# A minibinder for a polymerase beta nucleotidyltransferase domain

The target is the polymerase beta nucleotidyltransferase domain-containing protein of Dissulfurispira thermophila: MPDKVDIFRHMKDNLSSAEIPAEIVAVYLYGSALEGRLRGDSDIDIAILPSPNVAEDDVLRLISIMEDIVTKKAKEIGLNNKVSVFNLKGRLVSVLLQYSVISNGSLIYELQQLRPYRRAFENYVKSEYFDFIPYYRELTEIRHGKAEV

The starting design is a 77-residue minibinder: GVEELMERLAELMRAGEPEQEEELIEVVEELLRDEEVDEEEAEEIVERVVDYLFRRGSLEGIARVLPIYQKVLKERQ

Here is the predicted structure of the unmutated complex.
Amino acid sequence: MPDKVDIFRHMKDNLSSAEIPAEIVAVYLYGSALEGRLRGDSDIDIAILPSPNVAEDDVLRLISIMEDIVTKKAKEIGLNNKVSVFNLKGRLVSVLLQYSVISNGSLIYELQQLRPYRRAFENYVKSEYFDFIPYYRELTEIRHGKAEV
Amino acid sequence: GVEELMERLAELMRAGEPEQEEELIEVVEELLRDEEVDEEEAEEIVERVVDYLFRRGSLEGIARVLPIYQKVLKERQ
Repeated sequence: MPDKVDIFRHMKDNLSSAEIPAEIVAVYLYGSALEGRLRGDSDIDIAILPSPNVAEDDVLRLISIMEDIVTKKAKEIGLNNKVSVFNLKGRLVSVLLQYSVISNGSLIYELQQLRPYRRAFENYVKSEYFDFIPYYRELTEIRHGKAEV
Repeated sequence: GVEELMERLAELMRAGEPEQEEELIEVVEELLRDEEVDEEEAEEIVERVVDYLFRRGSLEGIARVLPIYQKVLKERQ
């Protein structure tokens, strides 16, 4: 049972390009599993970064494949938690969630030959996030009486 | 040479003209195929170019640059 706390290391050591579709550039672990607070009723939270040319309908297939892969890897260390996978580039995914995954999560797999794409995507998300945060702070201060005009 | 190509790439990215994207991709390919550009430099060039293309909203440009980079890496093995 001690190795259940080290799900990040198990995933990172045991995910390989032999199993993961080439359309997936990166895989991130985030949430309670990463923070060592995984409970029996909690999800194992996964985000994927698809390659730039993957159509939306094809991403659903990739999500399903990744759910199966991560479920299998989790069972290898005695975990039967539900696996939740989402597309980091999804149209409804907020920049706040993207930033949280990139900054607070952990990279457990990358396609090495597309590392510059992943890094550029991460840089773009961070840039969008920091442009947003000052604006968000101004709106929040308006509501609490410390706002600029 | 590499210095001239890097200077031209910087000019193209600073100008940001959509009609110059074809030339930008050609300059990138020439840089990536130049033997004076090592693997670490190539990775950094591609990262900077893809970052530029993200900011311009050019998914088509990204889809063109990445296969060029992958092919060059394969050829260097």

The site is a target helix running from R115 through S127, together with the loop Q112 to L114 just before it and a second loop bearing P52 and N53. The binder's helix 3 lies along the target helix, while its helix 4 reaches both loops as well as P116 and Y117. Residues written with a letter and number belong to the target unless marked as the binder's.

No binder here was made or tested, and every structure and binding effect is computed. Each round starts from the working design, the best so far, and is compared with it.

## The L114 loop and the start of the target helix

Round 1 changes Q to R at position 70, on helix 4, where the glutamine rests against L114. Computed binding goes down. The arginine still touches L114, so the contacts do not explain the loss, and glutamine stays.

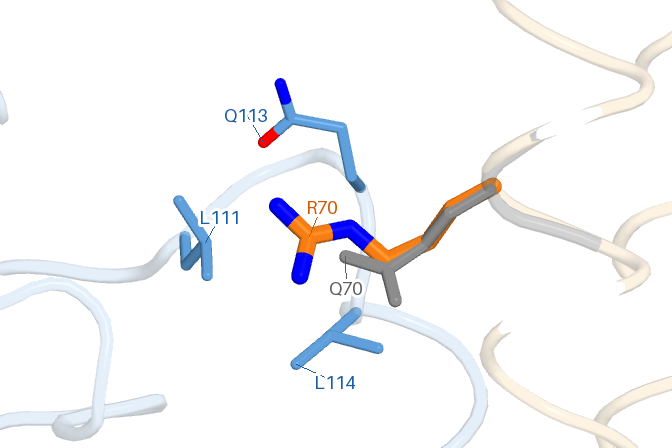
Q to R at position 70 beside L111, Q113 and L114, with the old side chain gray, the new one orange and the target's residues blue. Each close-up shows one of several predicted models, with close polar atoms joined by dashes; the text goes by what most predictions agree on, which may be fewer bonds.

Round 2 changes E to D at position 43, on helix 3. The glutamate lies against R115 and P116 and forms a salt bridge with R119. Computed binding falls sharply, and the binder has no reliable placement on the target. Aspartate keeps the charge but is one carbon shorter, which suggests that reach matters here and a negative charge alone is not enough.

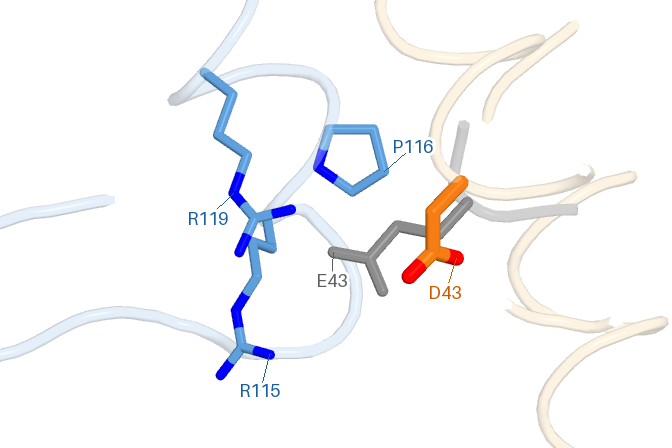
E to D at position 43, with R115, P116 and R119.

## Side chains around P116 and Y117

Round 3 pairs E to T at position 43 with I to L at position 62. The glutamate faces R115, P116 and R119, and the isoleucine, on helix 4, sits against P52 and Y117. The pair sends computed binding far down, with no convincing docked structure. Threonine may be too short, or leucine's different branching may fit poorly, but the two effects cannot be separated.

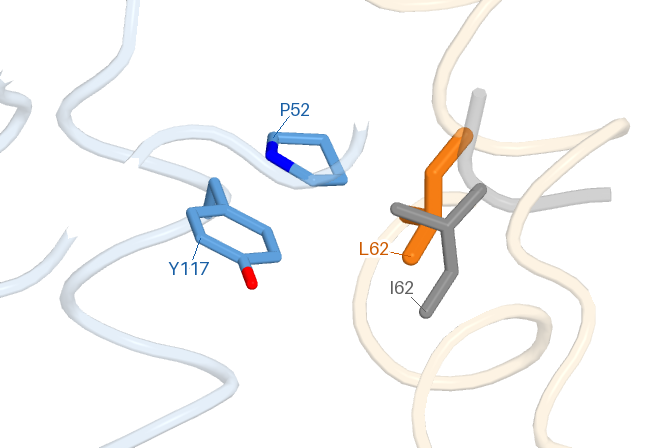
I to L at position 62, with P52 and Y117.

In round 4 the changes are F to V at position 54 and Y to W at position 69. The phenylalanine on helix 3 covers Y117, A120, F121 and Y124, and the tyrosine on helix 4 leans on P116. Computed binding drops steeply, and the arrangement of the complex becomes uncertain. A small valine is unlikely to span that broad aromatic patch, though this round cannot clear the tryptophan.

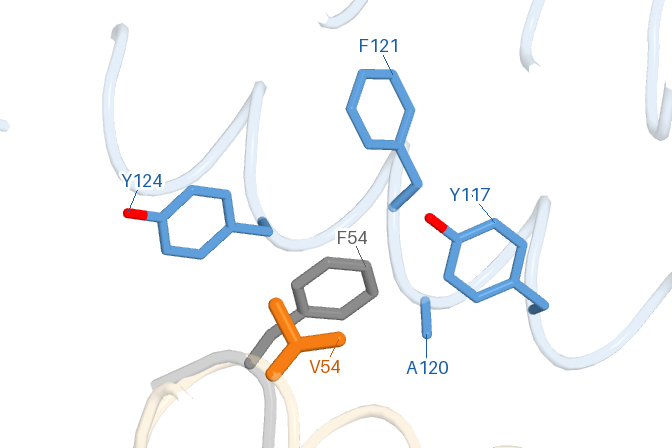
F to V at position 54, with Y117, A120, F121 and Y124.

Round 5 makes two changes on helix 4, L to F at position 66 and L to M at position 73. The first leucine nestles among P52, L114 and Y117, and the second touches Q113. There is a large fall in computed binding, and no dependable complex emerges. A rigid ring might crowd the space at position 66, although the methionine could also contribute. The working design is still the starting sequence.

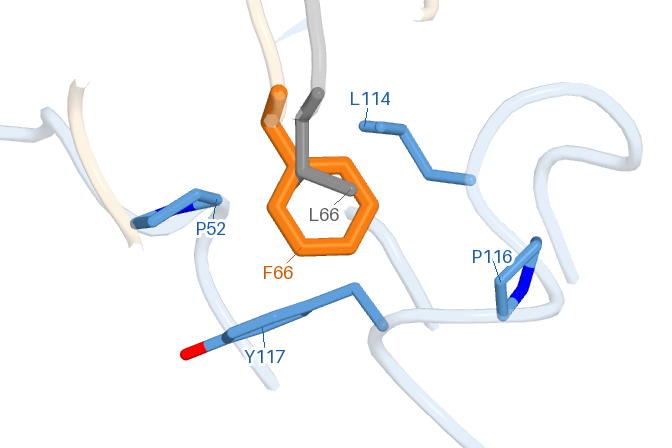
L to F at position 66, with P52, L114, P116 and Y117.

## Helix 3 along A120 and R119

Round 6 changes D to V at position 51, where the aspartate only grazes A120 and N123. Computed binding goes up by a large margin. The valine settles against A120, and the binder's R55 gains contact with Y124. A120 offers just a methyl group, so a compact nonpolar neighbor probably suits it better than a carboxylate that prefers to stay in water. The valine joins the working design.

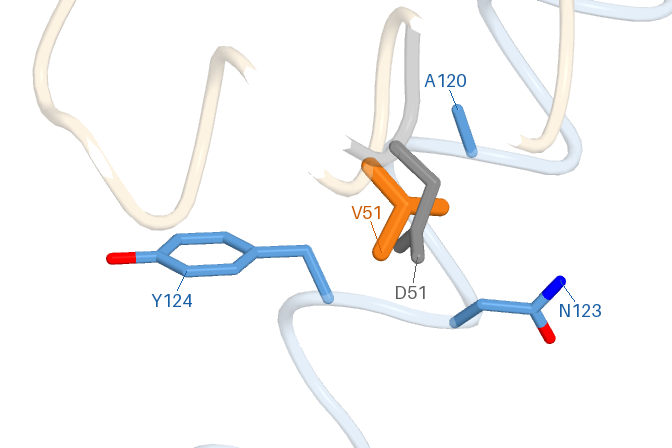
D to V at position 51, with A120, N123 and Y124.

Round 7 tries E to P at position 47. This glutamate lies across P116, R119 and A120 and hydrogen bonds to N123. Computed binding goes far down, leaving no trustworthy binding geometry. Proline lacks the backbone NH that a helix needs, so it likely distorts helix 3 where it meets the target.

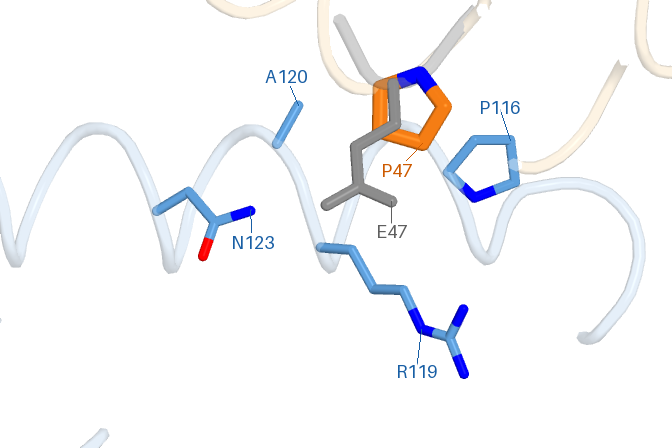
E to P at position 47, with the variant laid onto the earlier design's pose beside P116, R119, A120 and N123.

Round 8 combines E to R at position 43 with A to G at position 63. The glutamate here rests on R115 and P116, while the alanine on helix 4 just brushes N53. A steep decline in computed binding follows, and the binder's position is unresolved. Arginine would bring positive charge toward R115 and R119, and glycine tends to loosen a helix, so either could be responsible.

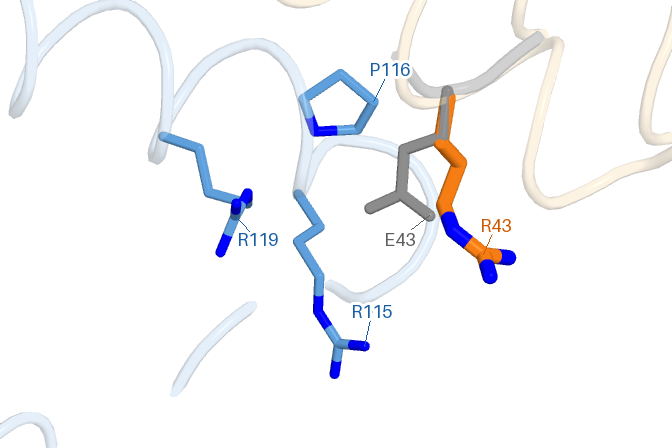
E to R at position 43, with R115, P116 and R119.

## The hollow by L114 and the edge by R119

Round 9 changes L to S at position 66, the leucine surrounded by P52, L114 and Y117. On its own this sends computed binding sharply down, and no credible complex is found. A small polar serine would leave the nonpolar hollow underfilled, so the leucine appears to be a main anchor.

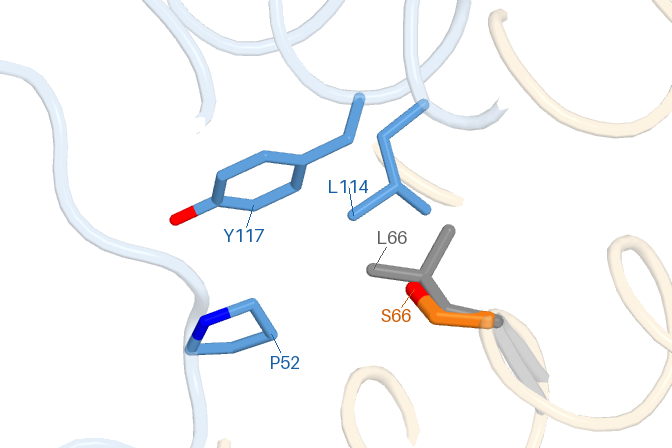
L to S at position 66, with the variant laid onto the earlier design's pose beside P52, L114 and Y117.

Round 10 changes E to A at position 47, replacing the side chain that touches P116, R119 and A120 and bonds to N123. Computed binding holds about level. Alanine keeps P116 and R119 but loses A120 and the hydrogen bond, while the binder's E44 picks up a salt bridge with R119. The glutamate's polar group thus seems dispensable, perhaps because a nearby acid can serve R119. The change is not carried forward.

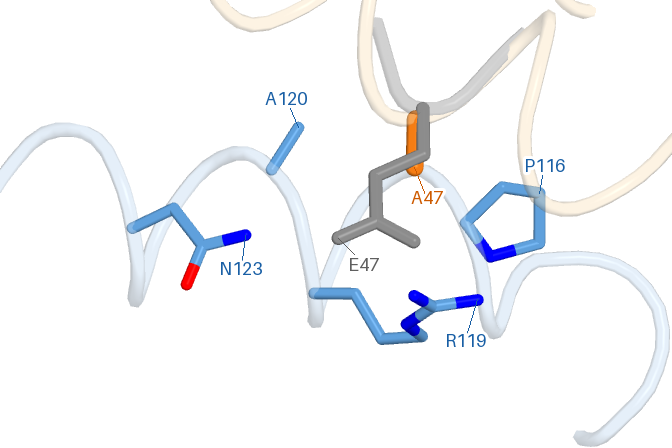
E to A at position 47, with P116, R119, A120 and N123.

## The two loops and the nonpolar center

Round 11 brings A to I at position 63 and L to F at position 73. The alanine makes only glancing contact with N53, and the leucine rests on Q113. Computed binding goes up, and both changes enter the working design. The isoleucine meets P52 and N53, and the phenylalanine spreads over Q112 and Q113. The binder also shifts, bringing its L59 onto P52 and its Q70 into a hydrogen bond with Q113. Larger side chains plausibly let helix 4 cover both loops more fully, but neither change can be credited alone.

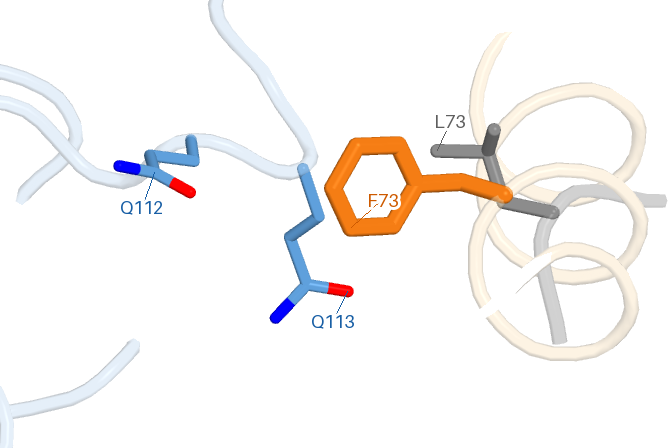
L to F at position 73, with Q112 and Q113.

Round 12 joins V to A at position 50, which sits on A120, with Y to R at position 69, which sits on P116. Computed binding drops heavily, and the docking becomes unreliable. Alanine may leave a gap over A120, and arginine trades a ring suited to proline for a positive charge near the target's arginines. The share of each is unknown.

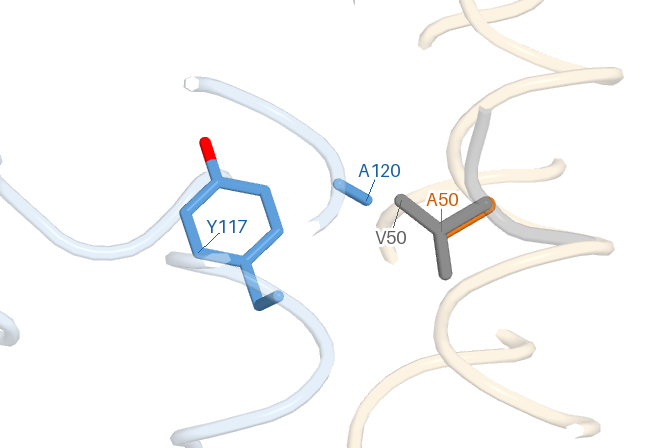
V to A at position 50, with the variant laid onto the earlier design's pose beside Y117 and A120.

Round 13 changes I to G at position 62, the isoleucine bridging P52 and Y117. Down goes computed binding, by a wide margin, and the binder finds no well-defined seat. Glycine removes the whole side chain and makes helix 4 more flexible, so lost packing and a weaker helix may both contribute.

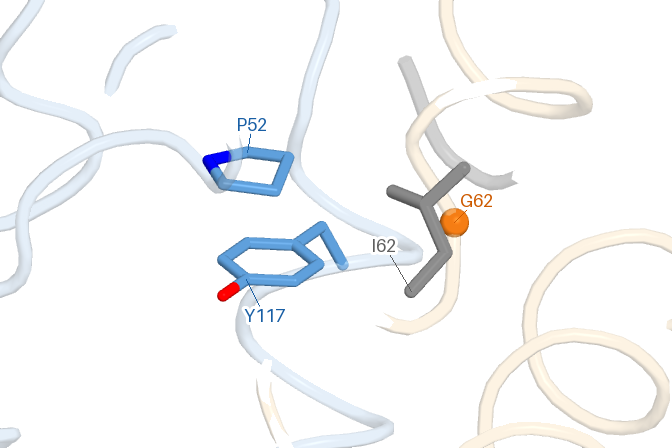
I to G at position 62, with P52 and Y117.

## The rim from Q113 to R119

Round 14 changes E to L at position 43 and Y to W at position 69. The glutamate contacts R115 and P116, and the tyrosine contacts P116. Computed binding is essentially unchanged, so the working design stays as it is. Leucine lies against R115, P116 and R119, while tryptophan keeps P116 and adds a hydrogen bond to the backbone of Q113. Packing may be able to stand in for charge at position 43, though a gain at one position could hide a loss at the other. The result also points toward the valine as the likelier problem in round 4.

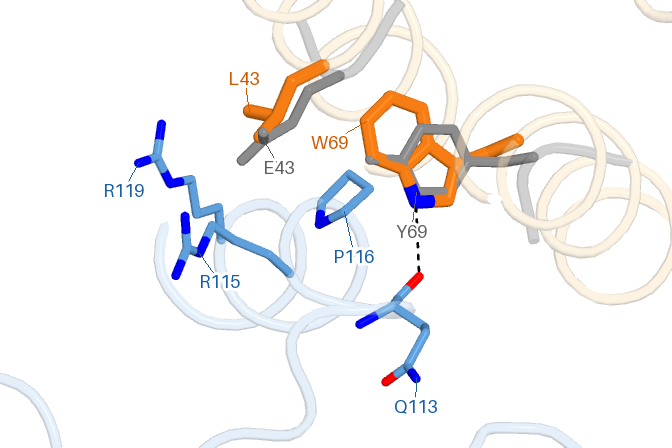
E to L at position 43 and Y to W at position 69, with Q113, R115, P116 and R119.

Round 15 takes Y to D at position 69 and Q to N at position 70. The tyrosine covers P116, and the glutamine touches L114 and hydrogen bonds to Q113. This time computed binding goes down. Neither new side chain keeps a lasting contact, probably because both are too short. The binder shifts, so that its I68 meets P52 and N53, its E43 leaves R115 and its F73 leaves Q112. Both changes are dropped.

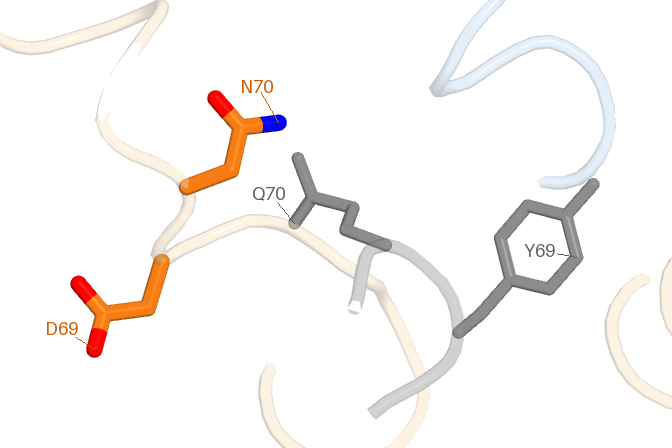
Y to D at position 69 and Q to N at position 70, with the old binder laid onto the new pose and no target residue close enough to draw.

## Positions 43 and 47 opposite R119

Round 16 changes E to Y at position 43 and E to T at position 47. The first glutamate lies on R115 and P116. The second touches P116, R119 and A120, with a salt bridge to R119 and a hydrogen bond to N123. Computed binding falls a long way. Tyrosine reaches R115, P116 and R119, and the binder's Q70 now also packs against Q113, but threonine retains only P116. Removing both acids beside the target's arginines may be costly, or the bulky ring may keep position 47 from seating.

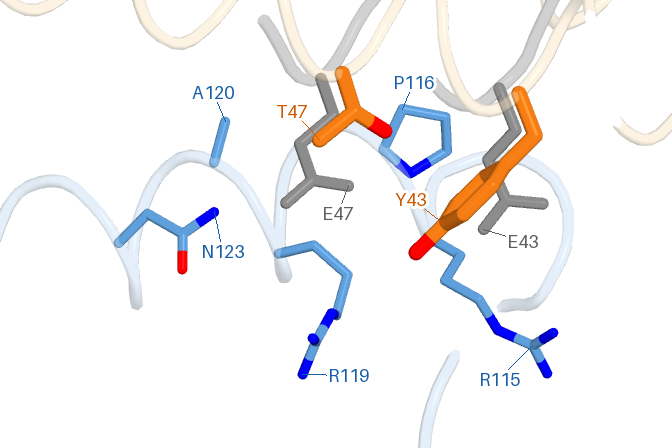
E to Y at position 43 and E to T at position 47, with R115, P116, R119, A120 and N123.

Round 17 replaces the same two glutamates, with E to R at position 43, next to R115 and P116, and E to V at position 47, next to P116, R119, A120 and N123. The result is a large drop in computed binding, without a believable bound structure. As in round 8, an arginine would face the target's own arginines, which makes repulsion a candidate explanation.

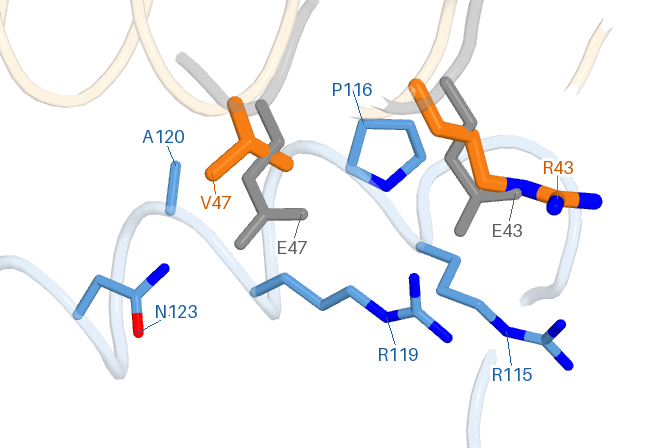
E to R at position 43 and E to V at position 47, with R115, P116, R119, A120 and N123.

Round 18 makes just E to V at position 47, where the glutamate spans P116 to A120 and forms polar links to R119 and N123. Computed binding rises, and the valine is carried forward. It gives up both links but keeps contact with P116, R119 and A120, and the binder's E44 takes over the salt bridge. Valine probably fills this spot better than alanine, which misses A120, and is more nonpolar than the similarly shaped threonine. The comparison also pins the loss in round 17 on the arginine at position 43.

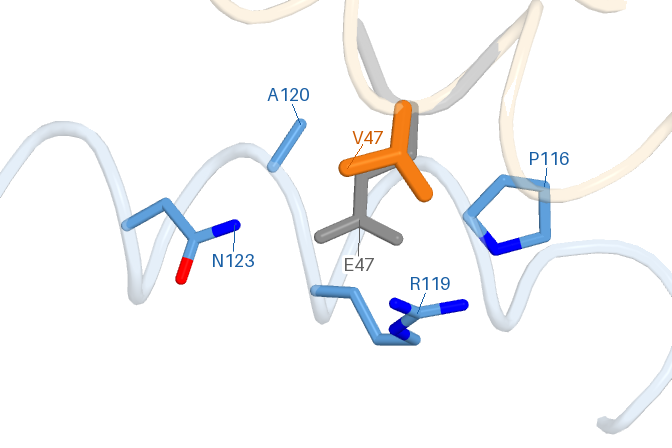
E to V at position 47, with P116, R119, A120 and N123.

## The aromatic patch at Y124

Round 19 changes F to H at position 54 and R to W at position 55. The phenylalanine covers Y117, A120, F121 and Y124, and the arginine lies on Y124 and hydrogen bonds to S127. Computed binding goes down, and neither change is kept. Histidine holds on to Y124 alone, while tryptophan touches Y124, S127 and E128 without the hydrogen bond. The binder's Y69 and Q70 gain packing against Q113. The smaller, more polar ring at position 54 is a plausible cause, but it is not isolated.

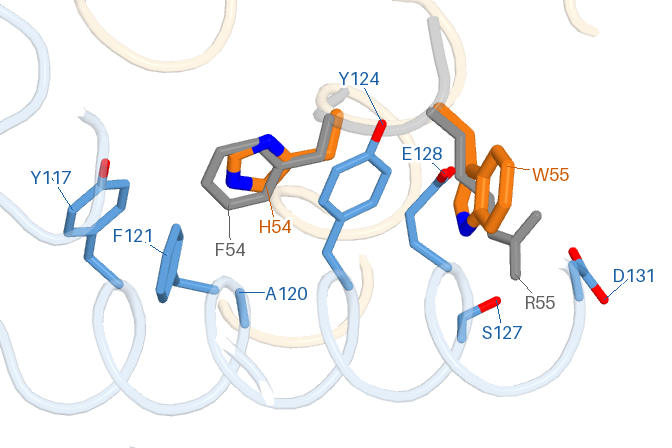
F to H at position 54 and R to W at position 55, with Y117, A120, F121, Y124, S127, E128 and D131.

## What this target wants from a binder

The best design overall comes from round 18: GVEELMERLAELMRAGEPEQEEELIEVVEELLRDEEVDEEEAEEIVVRVVVYLFRRGSLEGIIRVLPIYQKVFKERQ

It carries E to V at position 47, D to V at position 51, A to I at position 63 and L to F at position 73. Its computed binding is far above that of the start, and its interface is predicted with confidence.

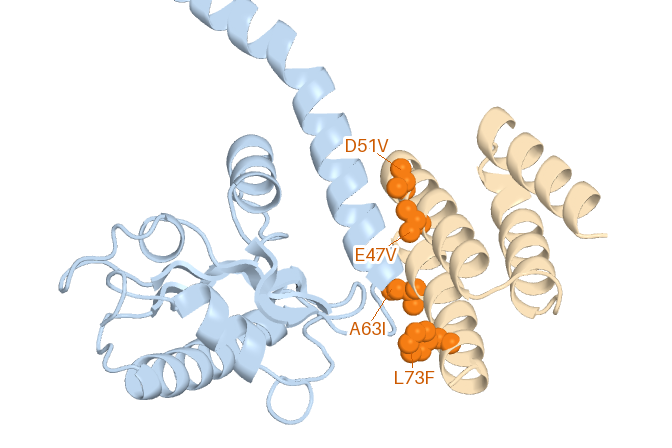
The whole final complex, with the target pale blue, the binder pale orange and the side chains that differ from the start as orange spheres.

On helix 3, the predictions favor a compact nonpolar strip over P116 and A120, with valines at positions 46, 47, 50 and 51. The clearest single gain comes from replacing the acid at position 51. Phenylalanine at position 54 covers the aromatic patch, with arginine at position 55 beside Y124 and S127. Acids fit at the edge, where glutamates at positions 43 and 44 pair with the target's arginines, although leucine at position 43 is tolerated alongside tryptophan at position 69.

On helix 4, the predictions favor isoleucine at position 62 and leucine at position 66 against P52 and Y117. They also favor an aromatic ring at position 69 over P116, glutamine at position 70, and the pairing of isoleucine at position 63 with phenylalanine at position 73 to cover the loops.

The changes to avoid, on these predictions, are arginine or the shorter aspartate at position 43, proline at position 47, arginine at position 70, and stripping position 62 or 66 down to a very small side chain. Smaller residues at positions 50, 54, 69 and 70 also look unfavorable, though that evidence comes only from paired changes.